The target is a bacterial envelope stress response protein of the Asp23/Gls24 family.

Target sequence: MNDTIAGNLHVANDVLADMVGNAALECYGVVGMAAPNAADGIAKILPASRLRRGVVVTTTEVGVHVELYVVIEYGTNINTVSQNLVDQVTFALSEYARVPLDGVEVHVQGVKVRK

Starting binder: SPMPPSERGDALFIDFLVDHMDEAARRLAREGRYSPAARRRYEGEFQVLVRMFRLALEAGRRRFRDPELVRRAERALDARVRRFERIARSL

Backbone model:
Amino acid sequence: MNDTIAGNLHVANDVLADMVGNAALECYGVVGMAAPNAADGIAKILPASRLRRGVVVTTTEVGVHVELYVVIEYGTNINTVSQNLVDQVTFALSEYARVPLDGVEVHVQGVKVRK
Amino acid sequence: SPMPPSERGDALFIDFLVDHMDEAARRLAREGRYSPAARRRYEGEFQVLVRMFRLALEAGRRRFRDPELVRRAERALDARVRRFERIARSL
Repeated sequence: MNDTIAGNLHVANDVLADMVGNAALECYGVVGMAAPNAADGIAKILPASRLRRGVVVTTTEVGVHVELYVVIEYGTNINTVSQNLVDQVTFALSEYARVPLDGVEVHVQGVKVRK
Repeated sequence: SPMPPSERGDALFIDFLVDHMDEAARRLAREGRYSPAARRRYEGEFQVLVRMFRLALEAGRRRFRDPELVRRAERALDARVRRFERIARSL
């Protein structure tokens, strides 16, 4: 149980989700963030003001667990983009929030031609 | 001229923090008088952003070659804290 940390962590998790979404958009091959849903290839790109809706941050006994929901560029390698996303998010959380990381999951919601 | 990648990452993250601090201030001004829950939420979010900004400044002091970049970021933080406090006092 994360007593004091858990109380502050709910607010922090929303800010962390925005941070993670912003870091994800910096990765090559990522077109945008998308909300979790079941439909492949037709996911709607979230506007900049709602990036956190494409990121789920959960408190665990180890630290935080992060799920990313992204749309990637047509023709990019999903595995490479996913690994780069994991690396970038891990770096950002370690460097700029100093929170322990339990894990990062990447969910590709769709594929689009980059504008 | 281009910054080293680590300096560029710090600068981009500081820009992200500034944008979110400004948005928190706008939301506080818009909603804070009429919703105590909104006020507590935006104040809490602002406090987290300030903490993260201080961590980013700590990193920047190690990585930026130009100390004026750090001073600019410190001034940007100070300005946002003063603006947020002014809005909170006006509620």

All structures and effects here are computed rather than measured, with each outcome drawn from a comparison of predicted interfaces.

Q: The starting binder is our first working design. Its Val48, in helix 2, rests against target Ala12 and Val15. What does Val48Met do?

A: It is predicted to destabilize the complex greatly, and the mutant cannot be placed reliably on the target. Methionine may be too long for a space that suits the compact valine, so Val48 stays.

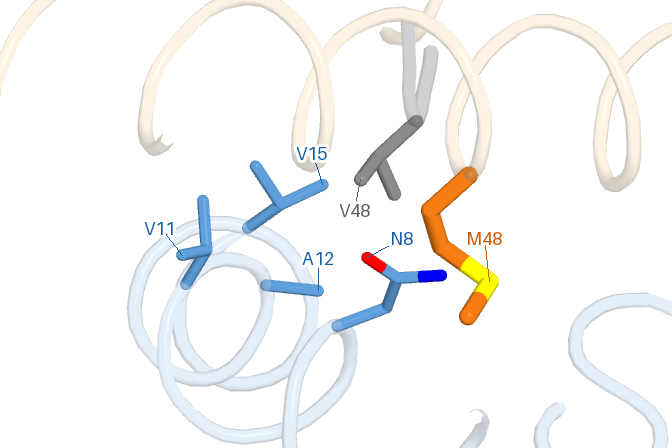
Val48Met beside target Asn8, Val11, Ala12 and Val15, with the old side chain in gray, the new one in orange and target residues in blue. These views use one predicted model apiece and draw its polar contacts as dashes; some don't hold up in repeat predictions, and the text doesn't count them.

Q: In binder helix 2, Leu55 lies against target Ala97 and Arg98, while Arg63 forms a salt bridge with target Glu95. How does a mutant with Leu55Tyr and Arg63Asn fare?

A: The pair is computed to be highly unfavorable, leaving no dependable binding mode. Crowding by tyrosine or loss of the charge pair could be responsible, but the two cannot be separated.

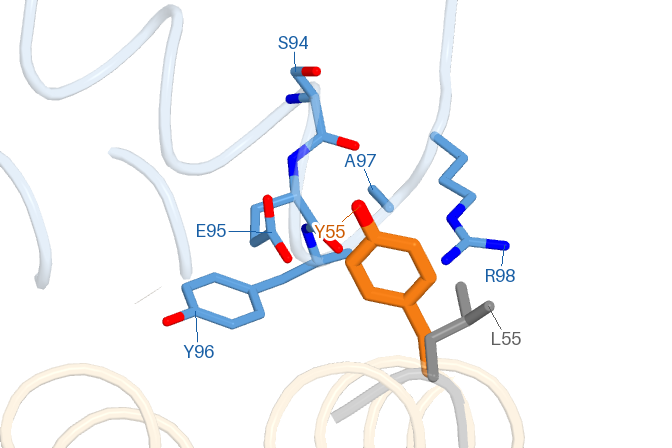
Leu55Tyr, overlaid on the working design's pose, near target Ser94 through Arg98.

Q: Phe16, in binder helix 1, touches target Asp18, Met19 and Asn22. What follows from Phe16His?

A: The modelled interface deteriorates, and the binder's position becomes uncertain. Histidine keeps a ring but is more polar, which probably makes it a poorer partner for the greasy side chain of target Met19.

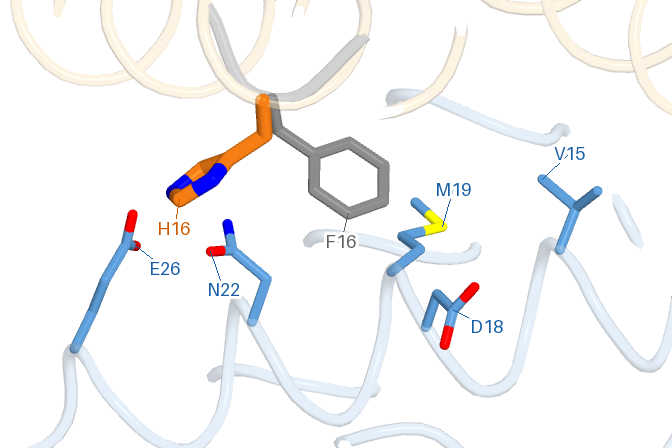
Phe16His, overlaid on the working design's pose, with target Val15, Asp18, Met19, Asn22 and Glu26.

Q: Glu58, in binder helix 2, makes a salt bridge with target Arg98. Glu58Gln keeps the shape and removes the charge. What is the effect?

A: The substitution is predicted to be severely damaging. No trustworthy arrangement of the complex emerges, so the contacts cannot show whether the missing salt bridge is the cause.

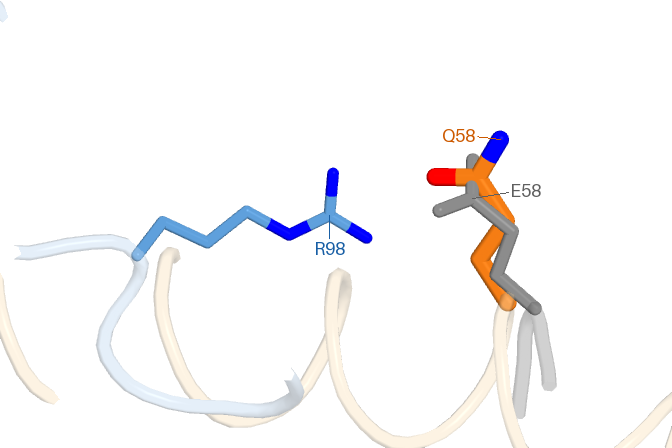
Glu58Gln next to target Arg98.

Q: Met52, also in binder helix 2, nestles against target Val15 and Met19. How does the complex respond to Met52Phe?

A: The modelled interface deteriorates sharply, with no clear placement for the binder. Both residues are hydrophobic, so shape is the likelier issue: a rigid ring may not fit where methionine can bend.

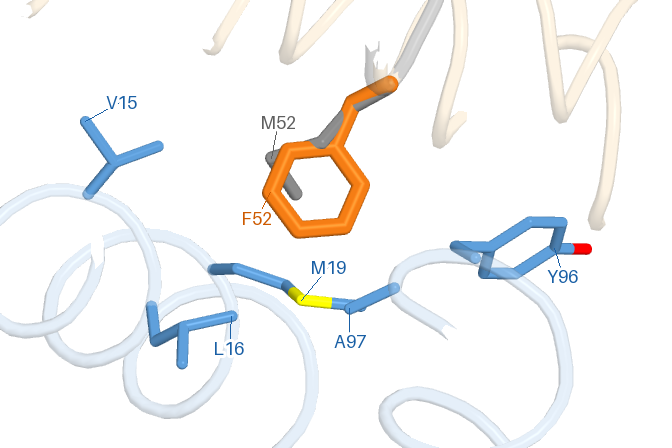
Met52Phe, overlaid on the working design's pose, among target Val15, Leu16, Met19, Tyr96 and Ala97.

Q: Late in binder helix 2, Arg62 pairs its charge with target Glu95. What happens with Arg62Phe?

A: It is predicted to destabilize the complex strongly, and the mutant's contacts are unresolved. A nonpolar ring plausibly suits this charged patch poorly. The starting binder remains the working design.

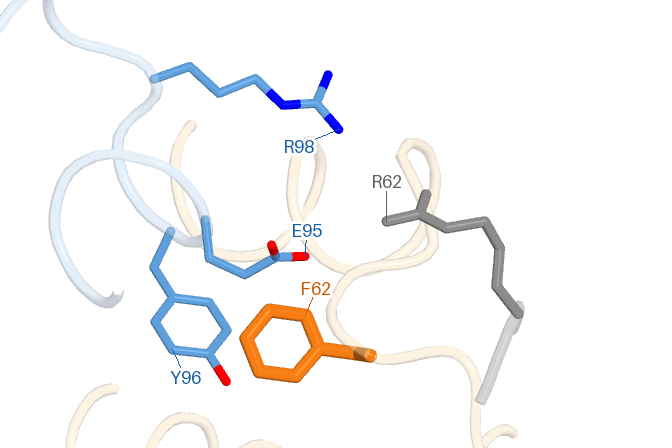
Arg62Phe, overlaid on the working design's pose, near target Glu95, Tyr96 and Arg98.

Q: Asp10, in binder helix 1, hydrogen bonds to target Tyr96, and binder Leu55 contacts target Ala97 and Arg98. What comes of combining Asp10Phe with Leu55Ala?

A: The modelled interface improves, and this mutant becomes the working design. Phe10 only grazes Tyr96 and Ala55 has no consistent partner, but the binder shifts. Its Phe13 gains contact with target Val15 and Ala97, and its Pro5 makes a backbone hydrogen bond to Tyr96. Binder His20 leaves target Asp18, while binder Arg41 loses both a salt bridge to target Asp14 and a potentially repulsive approach to target Arg52. The benefit may come from this repositioning, and neither substitution can be credited alone.

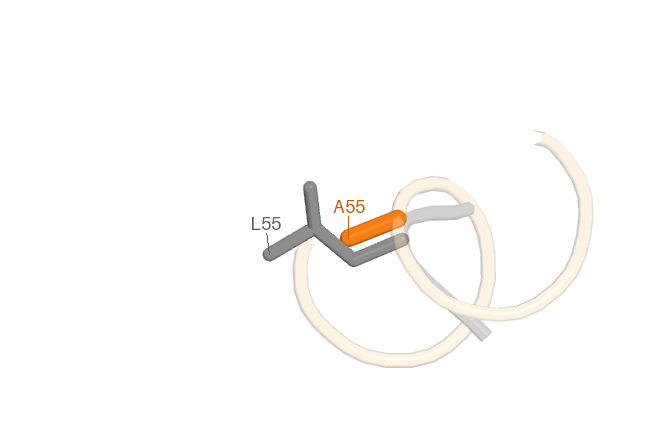
Leu55Ala, with the old binder overlaid on the new pose and no target residue close enough to draw.

Q: Binder Pro5, at the start of helix 1, now hydrogen bonds through its backbone to target Tyr96. What does Pro5Asn bring?

A: The change is computed to be very unfavorable, and no reliable docking remains. Asparagine has the same backbone carbonyl, so what matters may be proline's rigidity, which could hold the end of the helix in place.

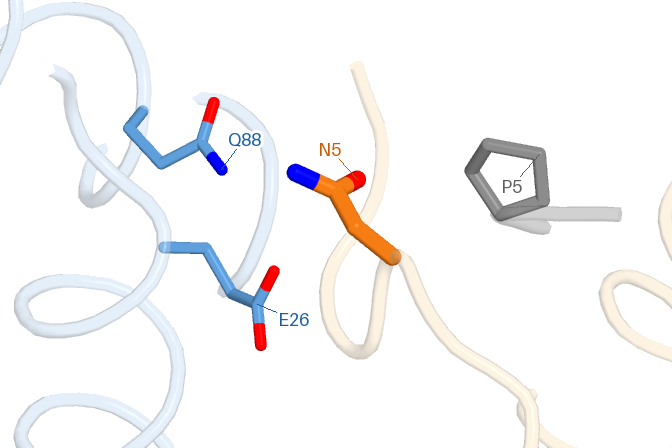
Pro5Asn with target Glu26 and Gln88.

Q: Gly9, in binder helix 1, only brushes target Met19 and Tyr96. What if Gly9Asn gives it a side chain?

A: This is predicted to be advantageous, and it joins the working design. Asn9 settles against Met19, probably filling space that glycine leaves empty. The backbone hydrogen bond to Tyr96 passes from binder Pro5 to Phe10, and binder Phe13 loses touch with target Ala97.

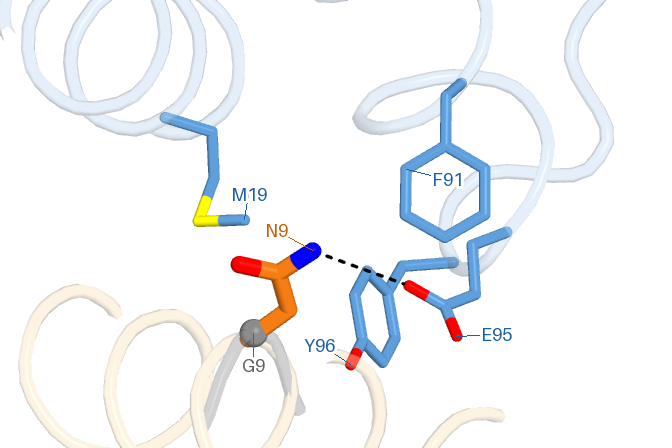
Gly9Asn among target Met19, Phe91, Glu95 and Tyr96.

Q: With binder Asn9 resting on target Met19, how does the longer, nonpolar side chain of Asn9Met compare?

A: It is computed to be unfavorable, so Asn9 stays. Met9 reaches target Ala23, Ala92 and Tyr96 instead of Met19. Binder Phe13 regains target Ala97 and binder Phe64 meets Tyr96, but Phe10 loses its backbone hydrogen bond. The added packing apparently does not repay what is given up, suggesting that a modest side chain fits better here.

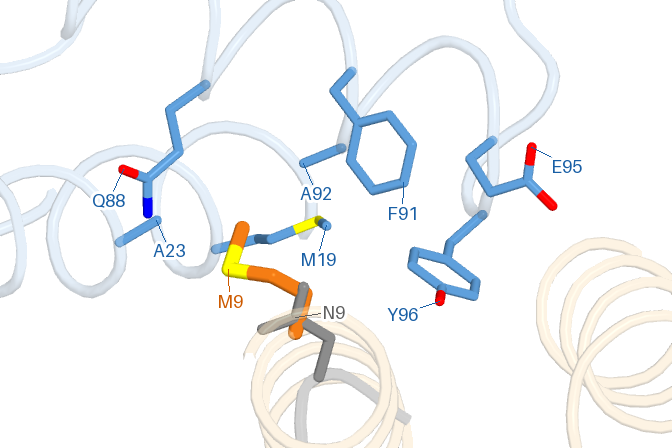
Asn9Met with target Met19, Ala23, Gln88, Phe91, Ala92, Glu95 and Tyr96.

Q: In binder helix 1, the backbone of Phe10 bonds to target Tyr96, and Phe13 lies across target Val15, Met19 and Tyr96. What do Phe10Glu and Phe13Ser do together?

A: They are predicted to be highly damaging, and the binder finds no well-defined position. Serine could hardly cover the hydrophobic patch that Phe13 spans, which is a plausible cause, though the new charge at position 10 may contribute.

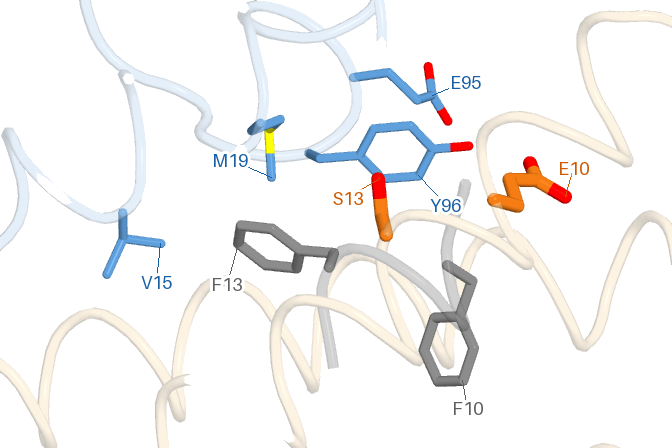
Phe13Ser and Phe10Glu beside target Val15, Met19, Glu95 and Tyr96.

Q: On the same binder helix, Leu12 touches target Asn22, and Phe16 touches target Asp18, Met19 and Asn22. What is the result of Leu12Ser with Phe16Leu?

A: The modelled interface deteriorates greatly. Ser12 makes no lasting contact, and Leu16 keeps Asp18 and Met19 but not Asn22, while binder Met52 picks up target Leu16. Uncovering the surface around Asn22 may be costly, although the share of each substitution is unknown.

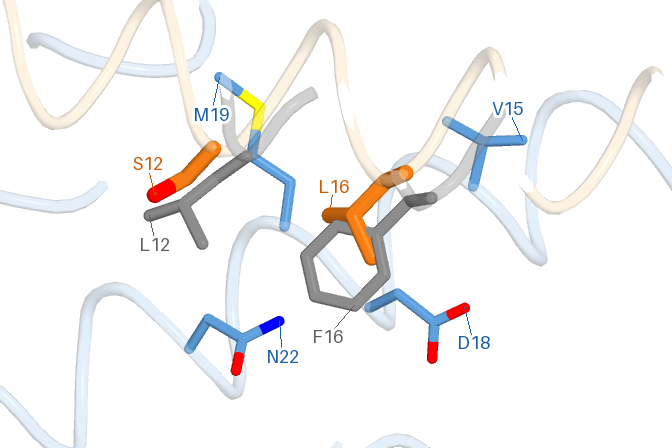
Phe16Leu and Leu12Ser near target Val15, Asp18, Met19 and Asn22.

Q: Suppose only binder Leu12, the neighbor of target Asn22, is changed. How does Leu12Gly fare?

A: It is predicted to destabilize the complex severely, leaving the binding geometry in doubt. Glycine removes the packing side chain and also tends to loosen helices, and either effect could explain the result. Leu12 is retained.

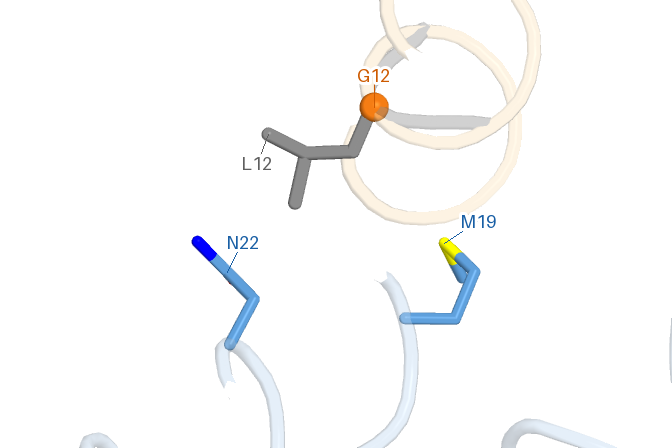
Leu12Gly, overlaid on the working design's pose, with target Met19 and Asn22.

Q: Binder Phe16 still sits against target Asp18, Met19 and Asn22, whereas Phe64, in a binder loop, has no regular target contact. What about Phe16Ile with Phe64Val?

A: The pair is computed to be favorable, and both enter the working design. Ile16 contacts target Val15, Asp18 and Met19, and Val64 just skims target Tyr96. Binder Ser6 gains hydrogen bonds to target Glu95 and Tyr96, binder Leu12 reaches Met19, and the backbone bond from Phe10 disappears. Branched, nonpolar isoleucine may seat helix 1 more snugly, but the loop substitution could also be responsible.

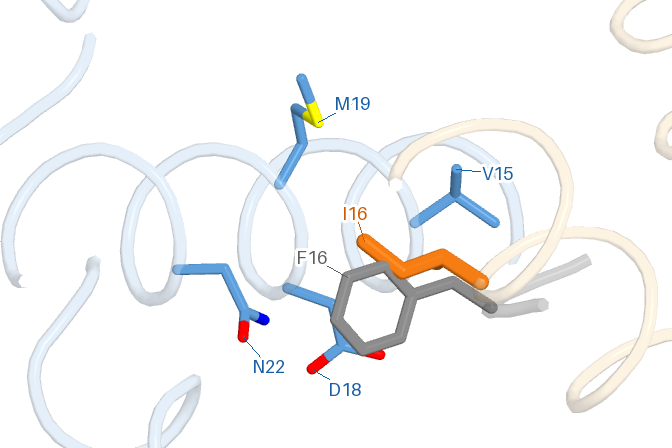
Phe16Ile against target Val15, Asp18, Met19 and Asn22.

Q: His20, in binder helix 1, now leans on target Asp14 and Val15 and hydrogen bonds to Asp18. Ala59, in binder helix 2, touches target Tyr96. What do His20Ile and Ala59Arg do?

A: Together they are predicted to be damaging, and neither is kept. Ile20 preserves the packing but loses the hydrogen bond. Arg59 bonds to the backbone of target Glu95 and contacts Tyr96 and Arg98, bringing its positive charge close to the latter's. Binder Arg62 is no longer close to Arg98, and binder Arg63 loses Glu95 and Tyr96. The missing histidine bond, the new repulsion or the displacement of Arg63 might each outweigh the gains.

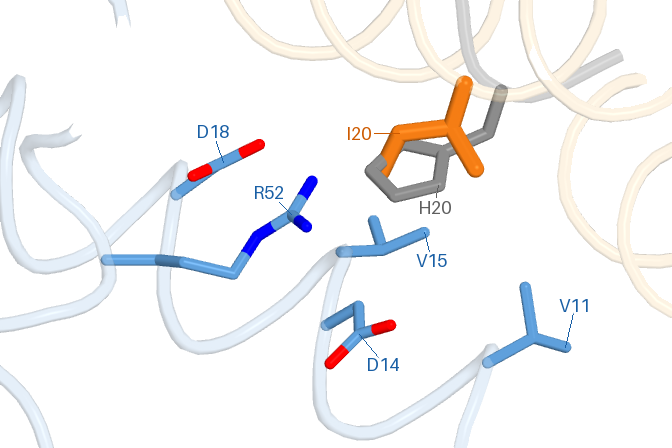
His20Ile with target Val11, Asp14, Val15, Asp18 and Arg52.

Q: Binder Ala55 is only in faint contact with target Tyr96 and Arg98, while binder Glu58 holds the salt bridge to Arg98. What happens with Ala55Glu and Glu58Trp?

A: The pair is predicted to be tolerated, with no clear gain, so the working design is unchanged. Glu55 takes over the salt bridge, and both new side chains lie against Arg98. Binder Arg62 also ceases to approach that like charge. One way of engaging Arg98 seems to replace another.

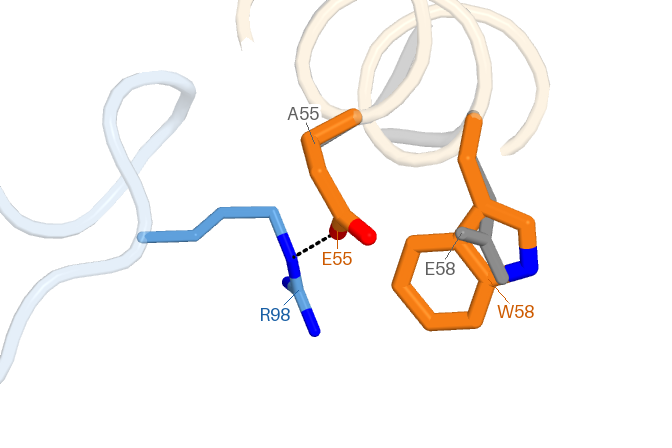
Ala55Glu and Glu58Trp around target Arg98.

Q: Glu58Arg reverses the charge of the binder residue that pairs with target Arg98. How does this mutant compare?

A: The modelled interface fares about the same, and Glu58 stays. Arg58 has no persistent target contact, so the salt bridge appears dispensable in this design. The contacts do not explain the contrast with Glu58Gln, though that substitution is made in the starting binder, which sits differently on the target.

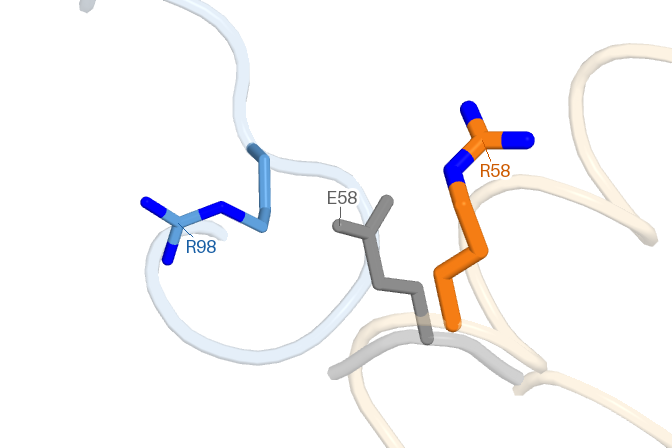
Glu58Arg near target Arg98.

The best design overall carries Gly9Asn, Asp10Phe, Phe16Ile, Leu55Ala and Phe64Val. Its interface is modelled with confidence and is computed to be far more favorable than that of the starting binder.

Final binder: SPMPPSERNFALFIDILVDHMDEAARRLAREGRYSPAARRRYEGEFQVLVRMFRAALEAGRRRVRDPELVRRAERALDARVRRFERIARSL

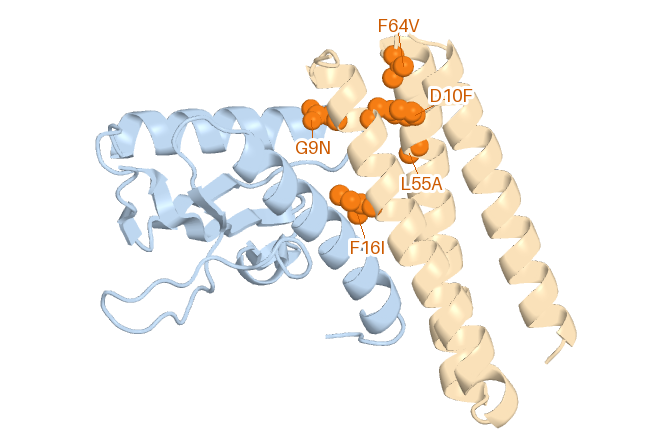
The whole final complex, with the target in pale blue, the binder in pale orange and side chains that differ from the start as orange spheres.

Against this target, the predictions favor hydrophobic cover over target Val15, Met19 and Tyr96. Binder helix 1 supplies much of it through Phe10, Leu12, Phe13 and Ile16, with a modest side chain, asparagine, preferred to glycine or methionine at position 9. On helix 2, compact Val48 and flexible Met52 extend the cover toward target Val11 and Ala12. Alanine serves at binder position 55, although it, Phe10, Ile16 and Val64 are each supported only as part of a pair.

Polar contacts frame this core in the model: binder Ser6 bonds to target Glu95 and Tyr96, Asn9 to target Glu95 and His20 to target Asp18, while binder Arg8 pairs with target Glu26. The salt bridge to target Arg98 looks optional in the final design. The predictions favor keeping binder Pro5, and they argue against extra bulk at 48 and 52, phenylalanine at 62, and very small or polar replacements at 12, 16 and probably 13.